A binder for this site on chromosomal protein MC1 faces a chemically mixed surface. Nonpolar side chains lie close to a histidine, an arginine and several aspartates, so the binder must cover hydrophobic groups while accommodating charges of both signs.

Target sequence: SNTRNFVLRDEEGNEHGVFTGKQPRQAALKAANRGDGTKSNPDVIRLRERGTKKVHVFKAWKEMVEAPKNRPDWMPEKISKPFVKKEKIEKIE

Starting nanobody (VHH): EVQLVESGGGLVQTGDSLRLSCAASGSTSIINSMAWFRQAPGKQRELVARVNKYGNTDYADFAKVRFTISRDTAKQTVYLQMSSLRPEDTAVYYCAVSTILADYWGQGTQVTVSS

A model of the two together, with the target as the first chain:
């Protein structure tokens, strides 16, 4: 399987839950969508791939953006969209 | 996983005050926000108040004056102080928690306000 498993690390290094996905960015976007980060004050998301000592570190936020021009009638003019920016990969001992 | 334990509900008279509490345990370090919802018989569940990890609050219009949400981050406990209670506030009140991973709900606590 090309599905990968990532655990969320908190600020103290404790690990919680499992995200599954093909790439760590997909997991980071799910976390961004659930959080309250802004572009100027983003959340920091730390994801360790299970079976490795590599921790992917992302900045994560949401912005209200214009909905597509041809949106369905039920969709509002602005929607909340998640964004992430890869900061680094840390190795843990 | 997060476990939620609600308390503080009961039967009160119009004009009374009541304080609801909800303690979270488990993966509390990844909590984004804590909230209270309510559901009266035959009605849809509705937000009462929410507070996020930065301390920002959001209230339903009916709650803005009479209800106060607060959070004790050290205890991972959210409170709803309800004052000037009215019969239309009668409902099951649910604690809700949103984490980075998922949403979690309490079993609910009944609040009944008699005339």
């Amino acid at each position: 399987s090309n599905t990968r498993n990532f655990v969320l690390r908190d600020e103290e290094g404790n690990e919680h839950g499992v995200f599954t996905g093909k790439q760590p960015r997909q997991a980071a976007l799910k976390a961004a969508n659930r959080g309250d980060g802004t572009k100027s004050n983003p959340d920091v998301i730390r994801l360790r791939e299970r079976g490795t000592k590599k921790v992917h570190v992302f900045k994560a936020w949401k912005e209200m953006v214009e909905a597509p021009k041809n949106r369905p009638d039920w969709m509002p003019e602005k929607i909340s969209k998640p964004f992430v920016k890869k900061e680094k990969i840390e190795k843990i001992e | 996983e997060v476990q939620l334990v609600e308390s503080g509900g009961g039967l009160v008279q119009t004009g009374d005050s009541l304080r609801l509490s909800c303690a979270a345990s488990g993966s509390t370090s990844i909590i984004n926000s804590m909230a209270w919802f309510r559901q009266a018989p035959g009605k849809q569940r509705e937000l009462v108040a929410r507070v996020n990890k930065y301390g920002n609050t959001d209230y339903a219009d009916f709650a803005k004056v009479r209800f106060t949400i607060s959070r004790d981050t050290a205890k991972q406990t959210v409170y709803l102080q309800m004052s000037s209670l009215r019969p239309e506030d009668t409902a099951v009140y649910y604690c809700a928690v949103s984490t980075i991973l998922a949403d979690y709900w309490g079993q609910g606590t009944q609040v009944t306000v008699s005339s």

Numbering is sequential along each chain and follows no antibody scheme. All structures are computed, and every statement about binding is a prediction from the modeled interface rather than a measurement. Each step is compared with the parent sequence, the best design up to that point.

## Step 1: Leu101→Asn

Leu101, in the binder's CDR3, rests against target Phe19. Changing it to Asn is predicted to destabilize the complex greatly. No reliable binding mode emerges, probably because a polar amide is a poor partner for the aromatic ring.

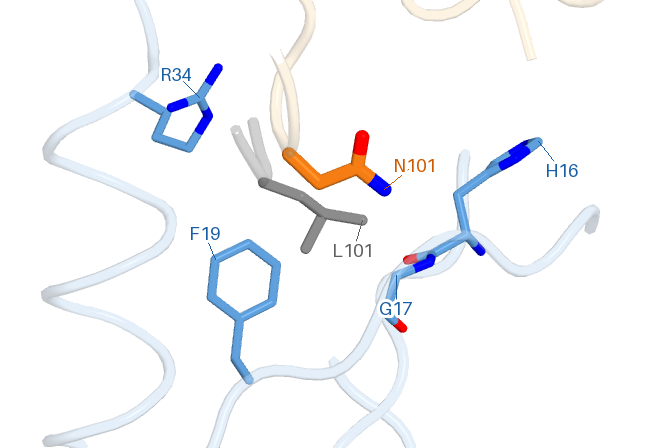
Leu101→Asn near target His16, Gly17, Phe19 and Arg34, with the old side chain gray, the new one orange and target residues blue. In every panel, a dashed line is a polar contact in that particular model; the text counts only contacts that most of the models share.

## Step 2: Tyr54→Asp

In CDR2, Tyr54 lies against target Asp36 and hydrogen-bonds to target Asp43. The calculation strongly disfavors Asp here and cannot place the binder with confidence. Repulsion from the target's aspartates is the likely cause.

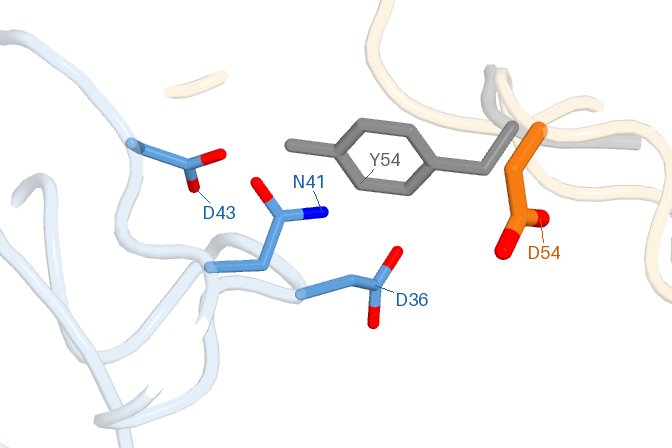
Tyr54→Asp, overlaid on the parent's pose, with target Asp36, Asn41 and Asp43.

## Step 3: Thr99→Tyr

Thr99 of CDR3 hydrogen-bonds through its backbone to target Arg34. With Tyr, the complex is predicted to be much less stable. The binding geometry becomes uncertain; the bulky ring may disturb the loop shape that presents this backbone.

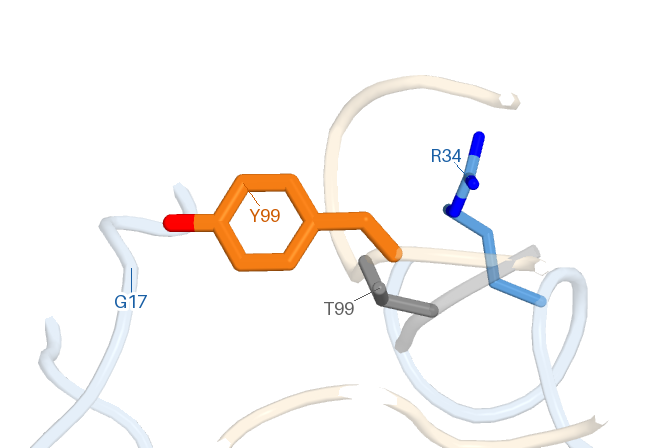
Thr99→Tyr with target Gly17 and Arg34.

## Step 4: Ser27→Glu

Ser27, in CDR1, touches target His16 and hydrogen-bonds to it. The change to Glu is favored by the calculation and is carried forward. Glu27 makes the same contacts, which leaves the gain unexplained, although a carboxylate may be the better partner for the imidazole.

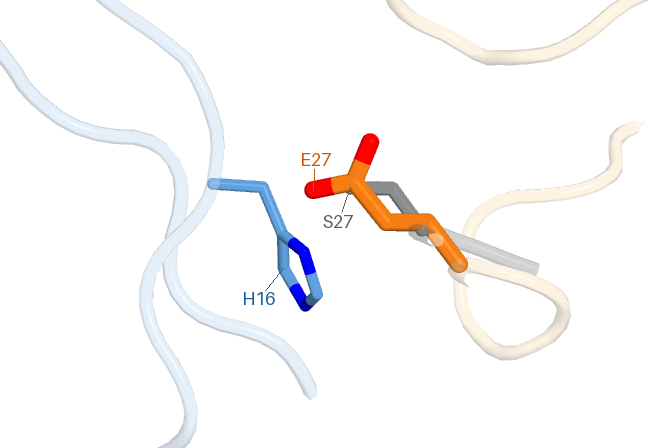
Ser27→Glu beside target His16.

## Step 5: Ile100→Tyr

In the parent sequence, CDR3 residue Ile100 contacts target Leu8 and Ala31, and its backbone bonds to target Arg34. Tyr is predicted to stabilize the complex and is retained. It preserves these interactions, reaches target Gly35 and Ile45, and hydrogen-bonds to target Asp43, while binder Leu101 gains contact with target Gly17. The ring appears to cover more nonpolar surface while bringing its hydroxyl to a polar edge.

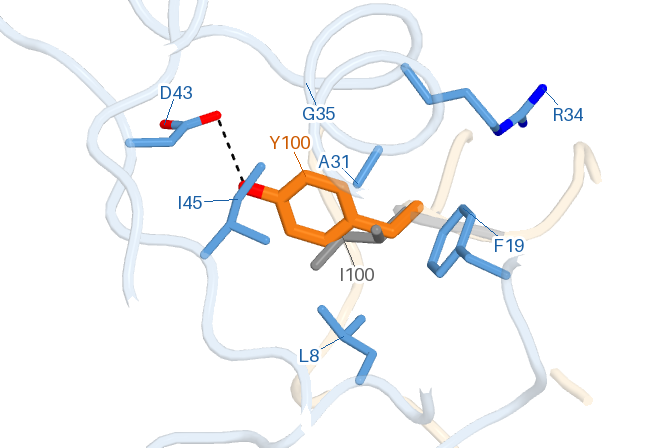
Ile100→Tyr among target Leu8, Ala31, Arg34, Gly35, Asp43 and Ile45.

## Step 6: Ser29→Asp

Ser29 of CDR1 sits against target Asp10 and hydrogen-bonds to both it and target His16. Asp is heavily disfavored by the calculation. The hydrogen bonds disappear, and the new carboxylate lies near target Asp10 and Glu12, where like charges presumably repel.

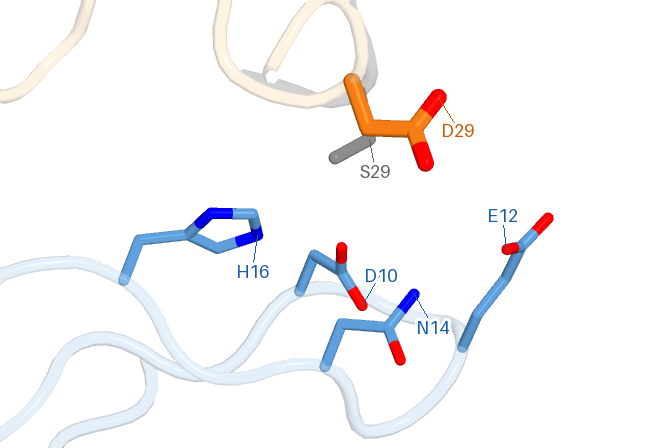
Ser29→Asp near target Asp10, Glu12 and His16.

## Step 7: Leu101→Phe

Binder Leu101 now contacts target His16, Gly17 and Phe19. The calculation favors Phe, which joins the parent sequence. The ring extends the contact to target Leu8 and Val18, and binder Tyr100 meets target Phe19. Broader nonpolar coverage seems to outweigh the loss of binder Ile30's contact with target Leu8 and of Tyr100's backbone bond to target Arg34.

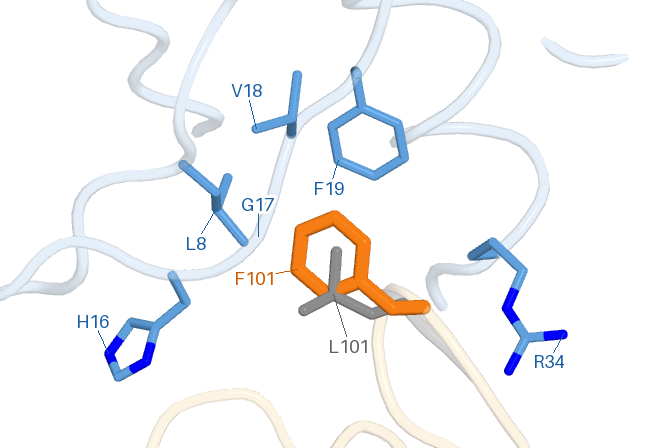
Leu101→Phe against target Leu8, His16, Gly17, Val18 and Phe19.

## Step 8: Tyr100→Ile

Binder Tyr100 contacts target Leu8, Phe19, Ala31 and Ile45 and hydrogen-bonds to target Asp43. Returning to Ile is predicted to destabilize the complex substantially. The backbone bond to target Arg34 reappears, but Ile45 and Asp43 are no longer reached, suggesting that tyrosine's length and hydroxyl matter more.

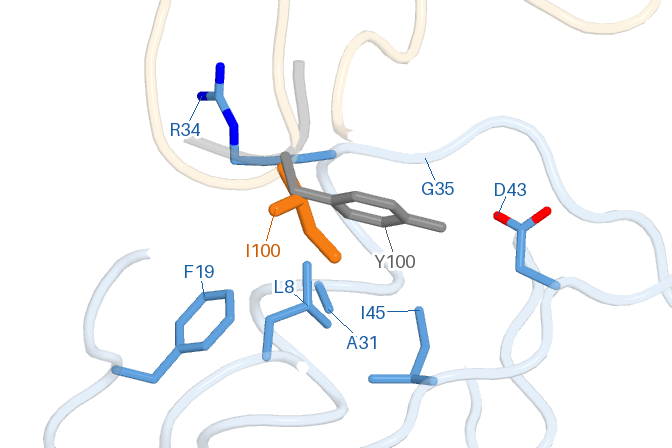
Tyr100→Ile with target Leu8, Phe19, Ala31, Arg34, Asp43 and Ile45.

## Step 9: Tyr100→Asp

The same binder tyrosine, spanning the nonpolar patch and target Asp43, is changed to Asp. A large destabilization is predicted, and the model yields no trustworthy arrangement. A short, charged side chain would probably be costly to bury here and could repel Asp43.

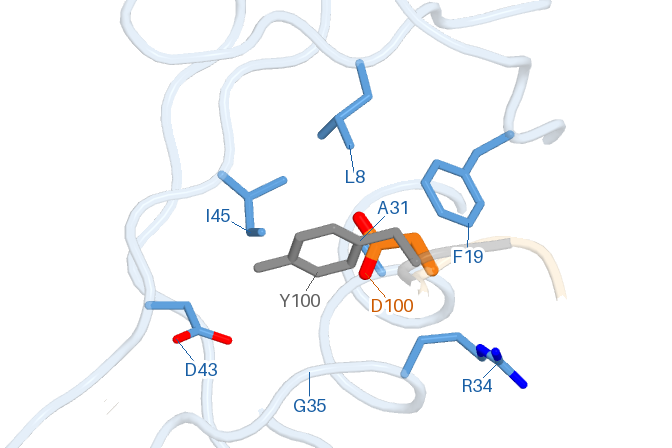
Tyr100→Asp, overlaid on the parent's pose, with target Leu8, Phe19, Ala31, Asp43 and Ile45.

## Step 10: Ser29→His

Binder Ser29, which hydrogen-bonds to target Asp10 and His16, is replaced by His. The calculation strongly disfavors this change. His29 gives up those bonds and leans on target Glu12, and new contacts from binder Tyr100 to target Arg34 and Gly35 do not compensate. Taken with the Asp variant, this suggests a niche suited to a small, neutral hydroxyl.

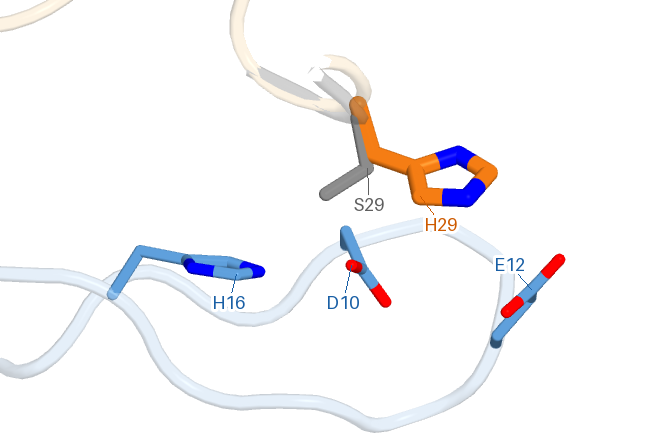
Ser29→His near target Asp10, Glu12 and His16.

## Step 11: Tyr54→His

In the current parent sequence, binder Tyr54 touches and hydrogen-bonds to target Asp43. His is predicted to leave stability essentially unchanged, and Tyr stays. His54 keeps the hydrogen bond and contacts target Asp36, so it appears to fill a similar role.

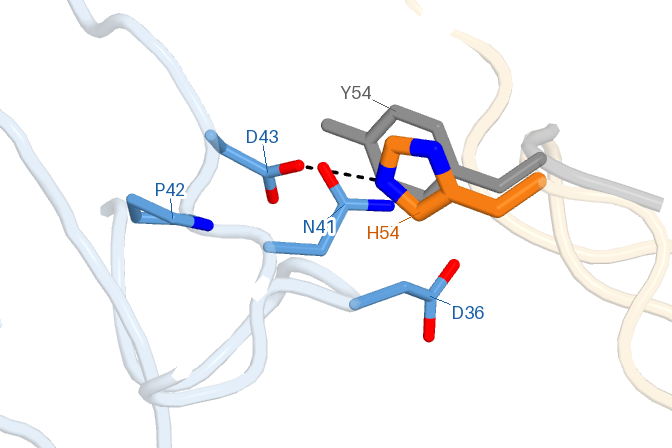
Tyr54→His with target Asp36, Asn41, Pro42 and Asp43.

## Step 12: Ile30→Asn

Ile30 of CDR1 lies against target His16. Asn is predicted to destabilize the complex markedly. It still touches His16, but binder Glu27 loses its hold on that residue and binder Ser29 loses its bond to target Asp10. Although binder Tyr100 gains interactions with target Arg34 and Gly35, the result suggests that Ile30 helps position its CDR1 neighbors.

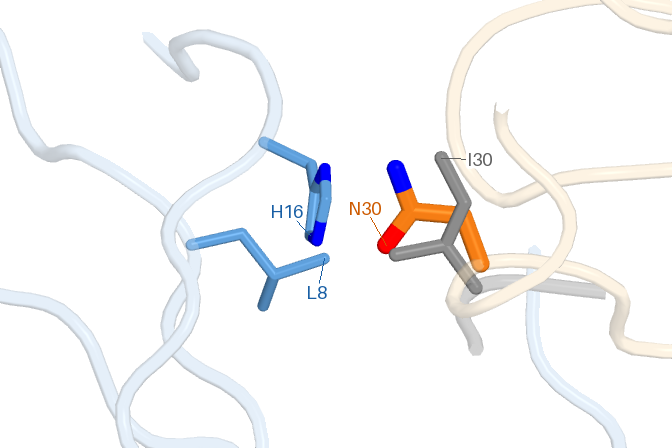
Ile30→Asn beside target Leu8 and His16.

## Step 13: Tyr54→Asn

Binder Tyr54, the hydrogen-bond partner of target Asp43, is changed to Asn. The calculation is about neutral, and the parent sequence is kept. Asn54 only grazes target Asp36 and Asn41. The ring and its bond thus seem dispensable, which points to charge as the problem with Asp54.

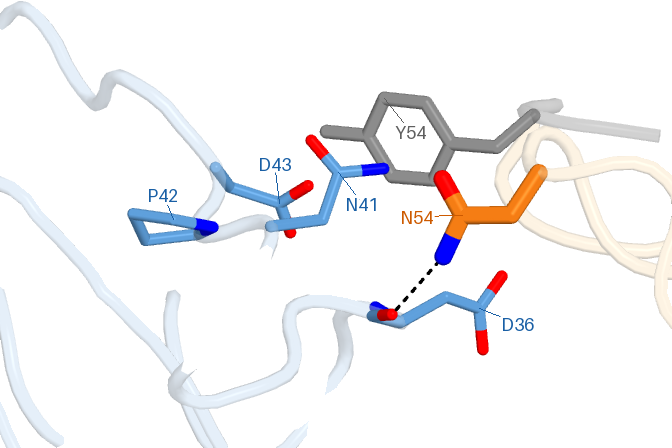
Tyr54→Asn with target Asp36, Asn41, Pro42 and Asp43.

## Step 14: Ile30→Leu

Binder Ile30, in contact with target His16, is exchanged for its isomer Leu. This change is strongly disfavored by the calculation. Leu30 maintains the contact and binder Tyr100 gains interactions with target Arg34, but binder Glu27 again leaves His16, and binder Ser29 no longer nestles against target Asp10. Hydrophobicity alone seems insufficient; the loop may depend on isoleucine's β-branched shape.

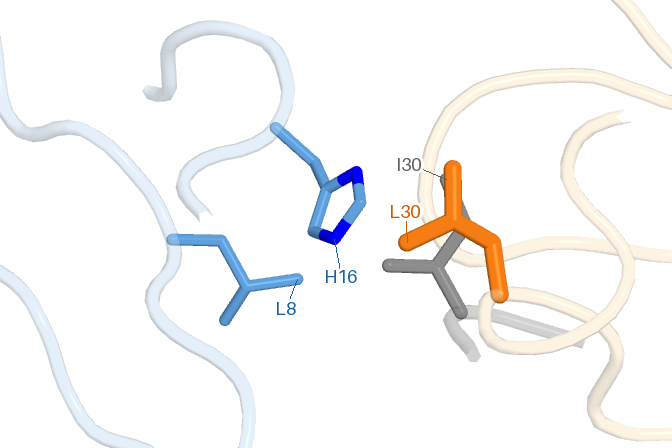
Ile30→Leu beside target Leu8 and His16.

## Step 15: Ser33→Glu

Ser33 of CDR1 makes only marginal contact with target Asp36. Glu is predicted to stabilize the complex and is carried forward. Its own contact remains marginal, while binder Tyr100 recovers its backbone bond to target Arg34 and its contact with target Gly35. The effect may be indirect, but similar gains accompany disfavored variants, so the contacts do not settle the reason.

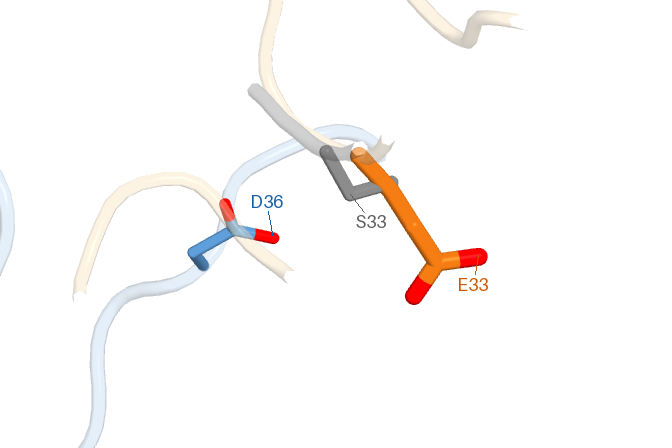
Ser33→Glu near target Asp36.

## Step 16: Asp103→Glu

Asp103 of CDR3 forms a salt bridge with target Arg34. For Glu, the calculation predicts a much less stable complex and finds no dependable binding mode. Since the charge is conserved, the extra methylene may misplace the carboxylate or disturb the loop.

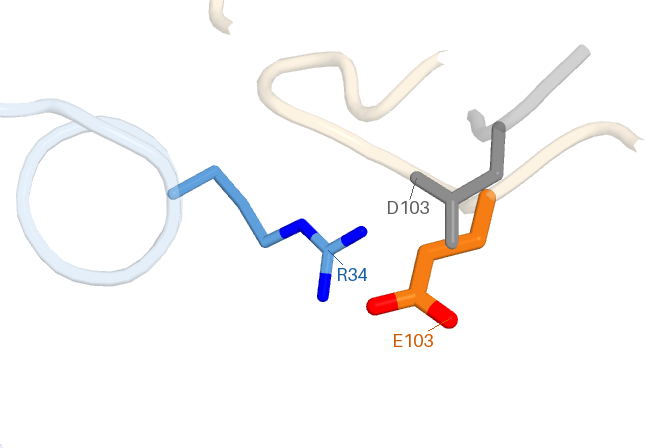
Asp103→Glu with target Arg34.

## Step 17: Phe101→Thr

Binder Phe101 covers target Leu8 and the stretch from His16 to Phe19. Thr is heavily disfavored by the calculation, and the binder's placement becomes uncertain. This small, partly polar side chain probably leaves much of that surface uncovered.

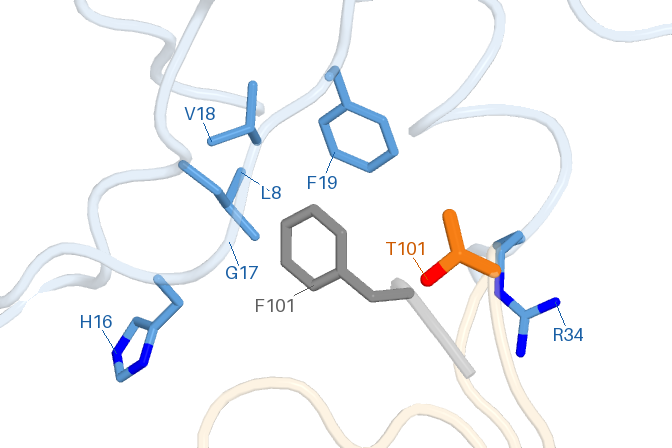
Phe101→Thr, overlaid on the parent's pose, with target Leu8, His16, Gly17, Val18 and Phe19.

## Step 18: Phe101→Ser

The same binder ring, lying across target Leu8, His16, Gly17, Val18 and Phe19, is replaced by Ser. The change is predicted to destabilize the complex severely, with no convincing docked structure. Together with the Asn and Thr variants, this implies a need for nonpolar bulk.

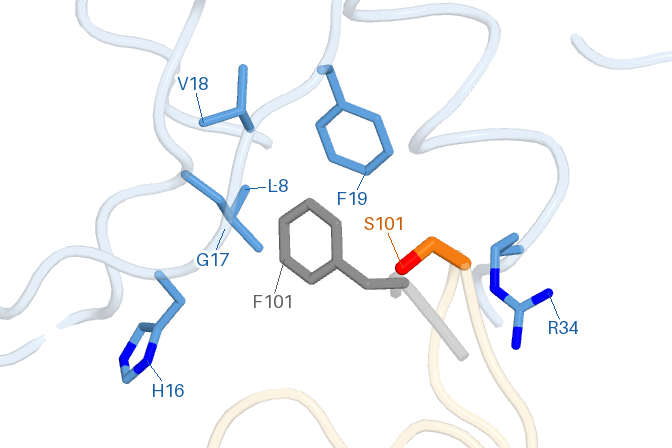
Phe101→Ser, overlaid on the parent's pose, with target Leu8, His16, Gly17, Val18 and Phe19.

## What the predictions favor

The best design carries Ser27→Glu + Ser33→Glu + Ile100→Tyr + Leu101→Phe. Its interface is modeled with confidence, and the calculation favors it greatly over the starting nanobody.

Final sequence: EVQLVESGGGLVQTGDSLRLSCAASGETSIINEMAWFRQAPGKQRELVARVNKYGNTDYADFAKVRFTISRDTAKQTVYLQMSSLRPEDTAVYYCAVSTYFADYWGQGTQVTVSS

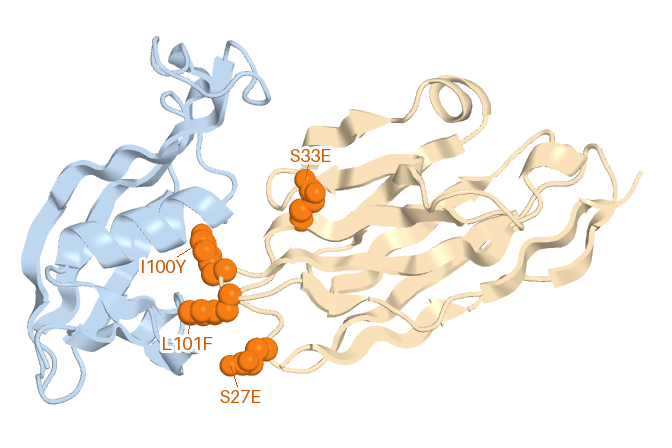
The whole final complex, with the target pale blue, the binder pale orange and side chains that differ from the start as orange spheres.

The predictions favor an aromatic pair in CDR3: Tyr100 spanning the nonpolar patch to reach target Asp43, and Phe101 covering target Leu8 and His16 through Phe19. Beside them, target Arg34 is held by the binder's Ser98, the backbones of residues 99, 100 and 102, and the short carboxylate of Asp103.

In CDR1, they favor Glu27 at target His16, a small hydroxyl at position 29 and the branched Ile30; Glu33 also helps, for uncertain reasons. In CDR2, Lys53 pairs with target Asp43, though it is never varied, and position 54 accepts Tyr, His or Asn.

The calculation argues against acidic side chains at binder positions 29, 54 and 100, all near target carboxylates, and against smaller side chains at 100 and 101. It also disfavors bulky rings at 29 and 99, and even the conservative changes Ile30→Leu and Asp103→Glu.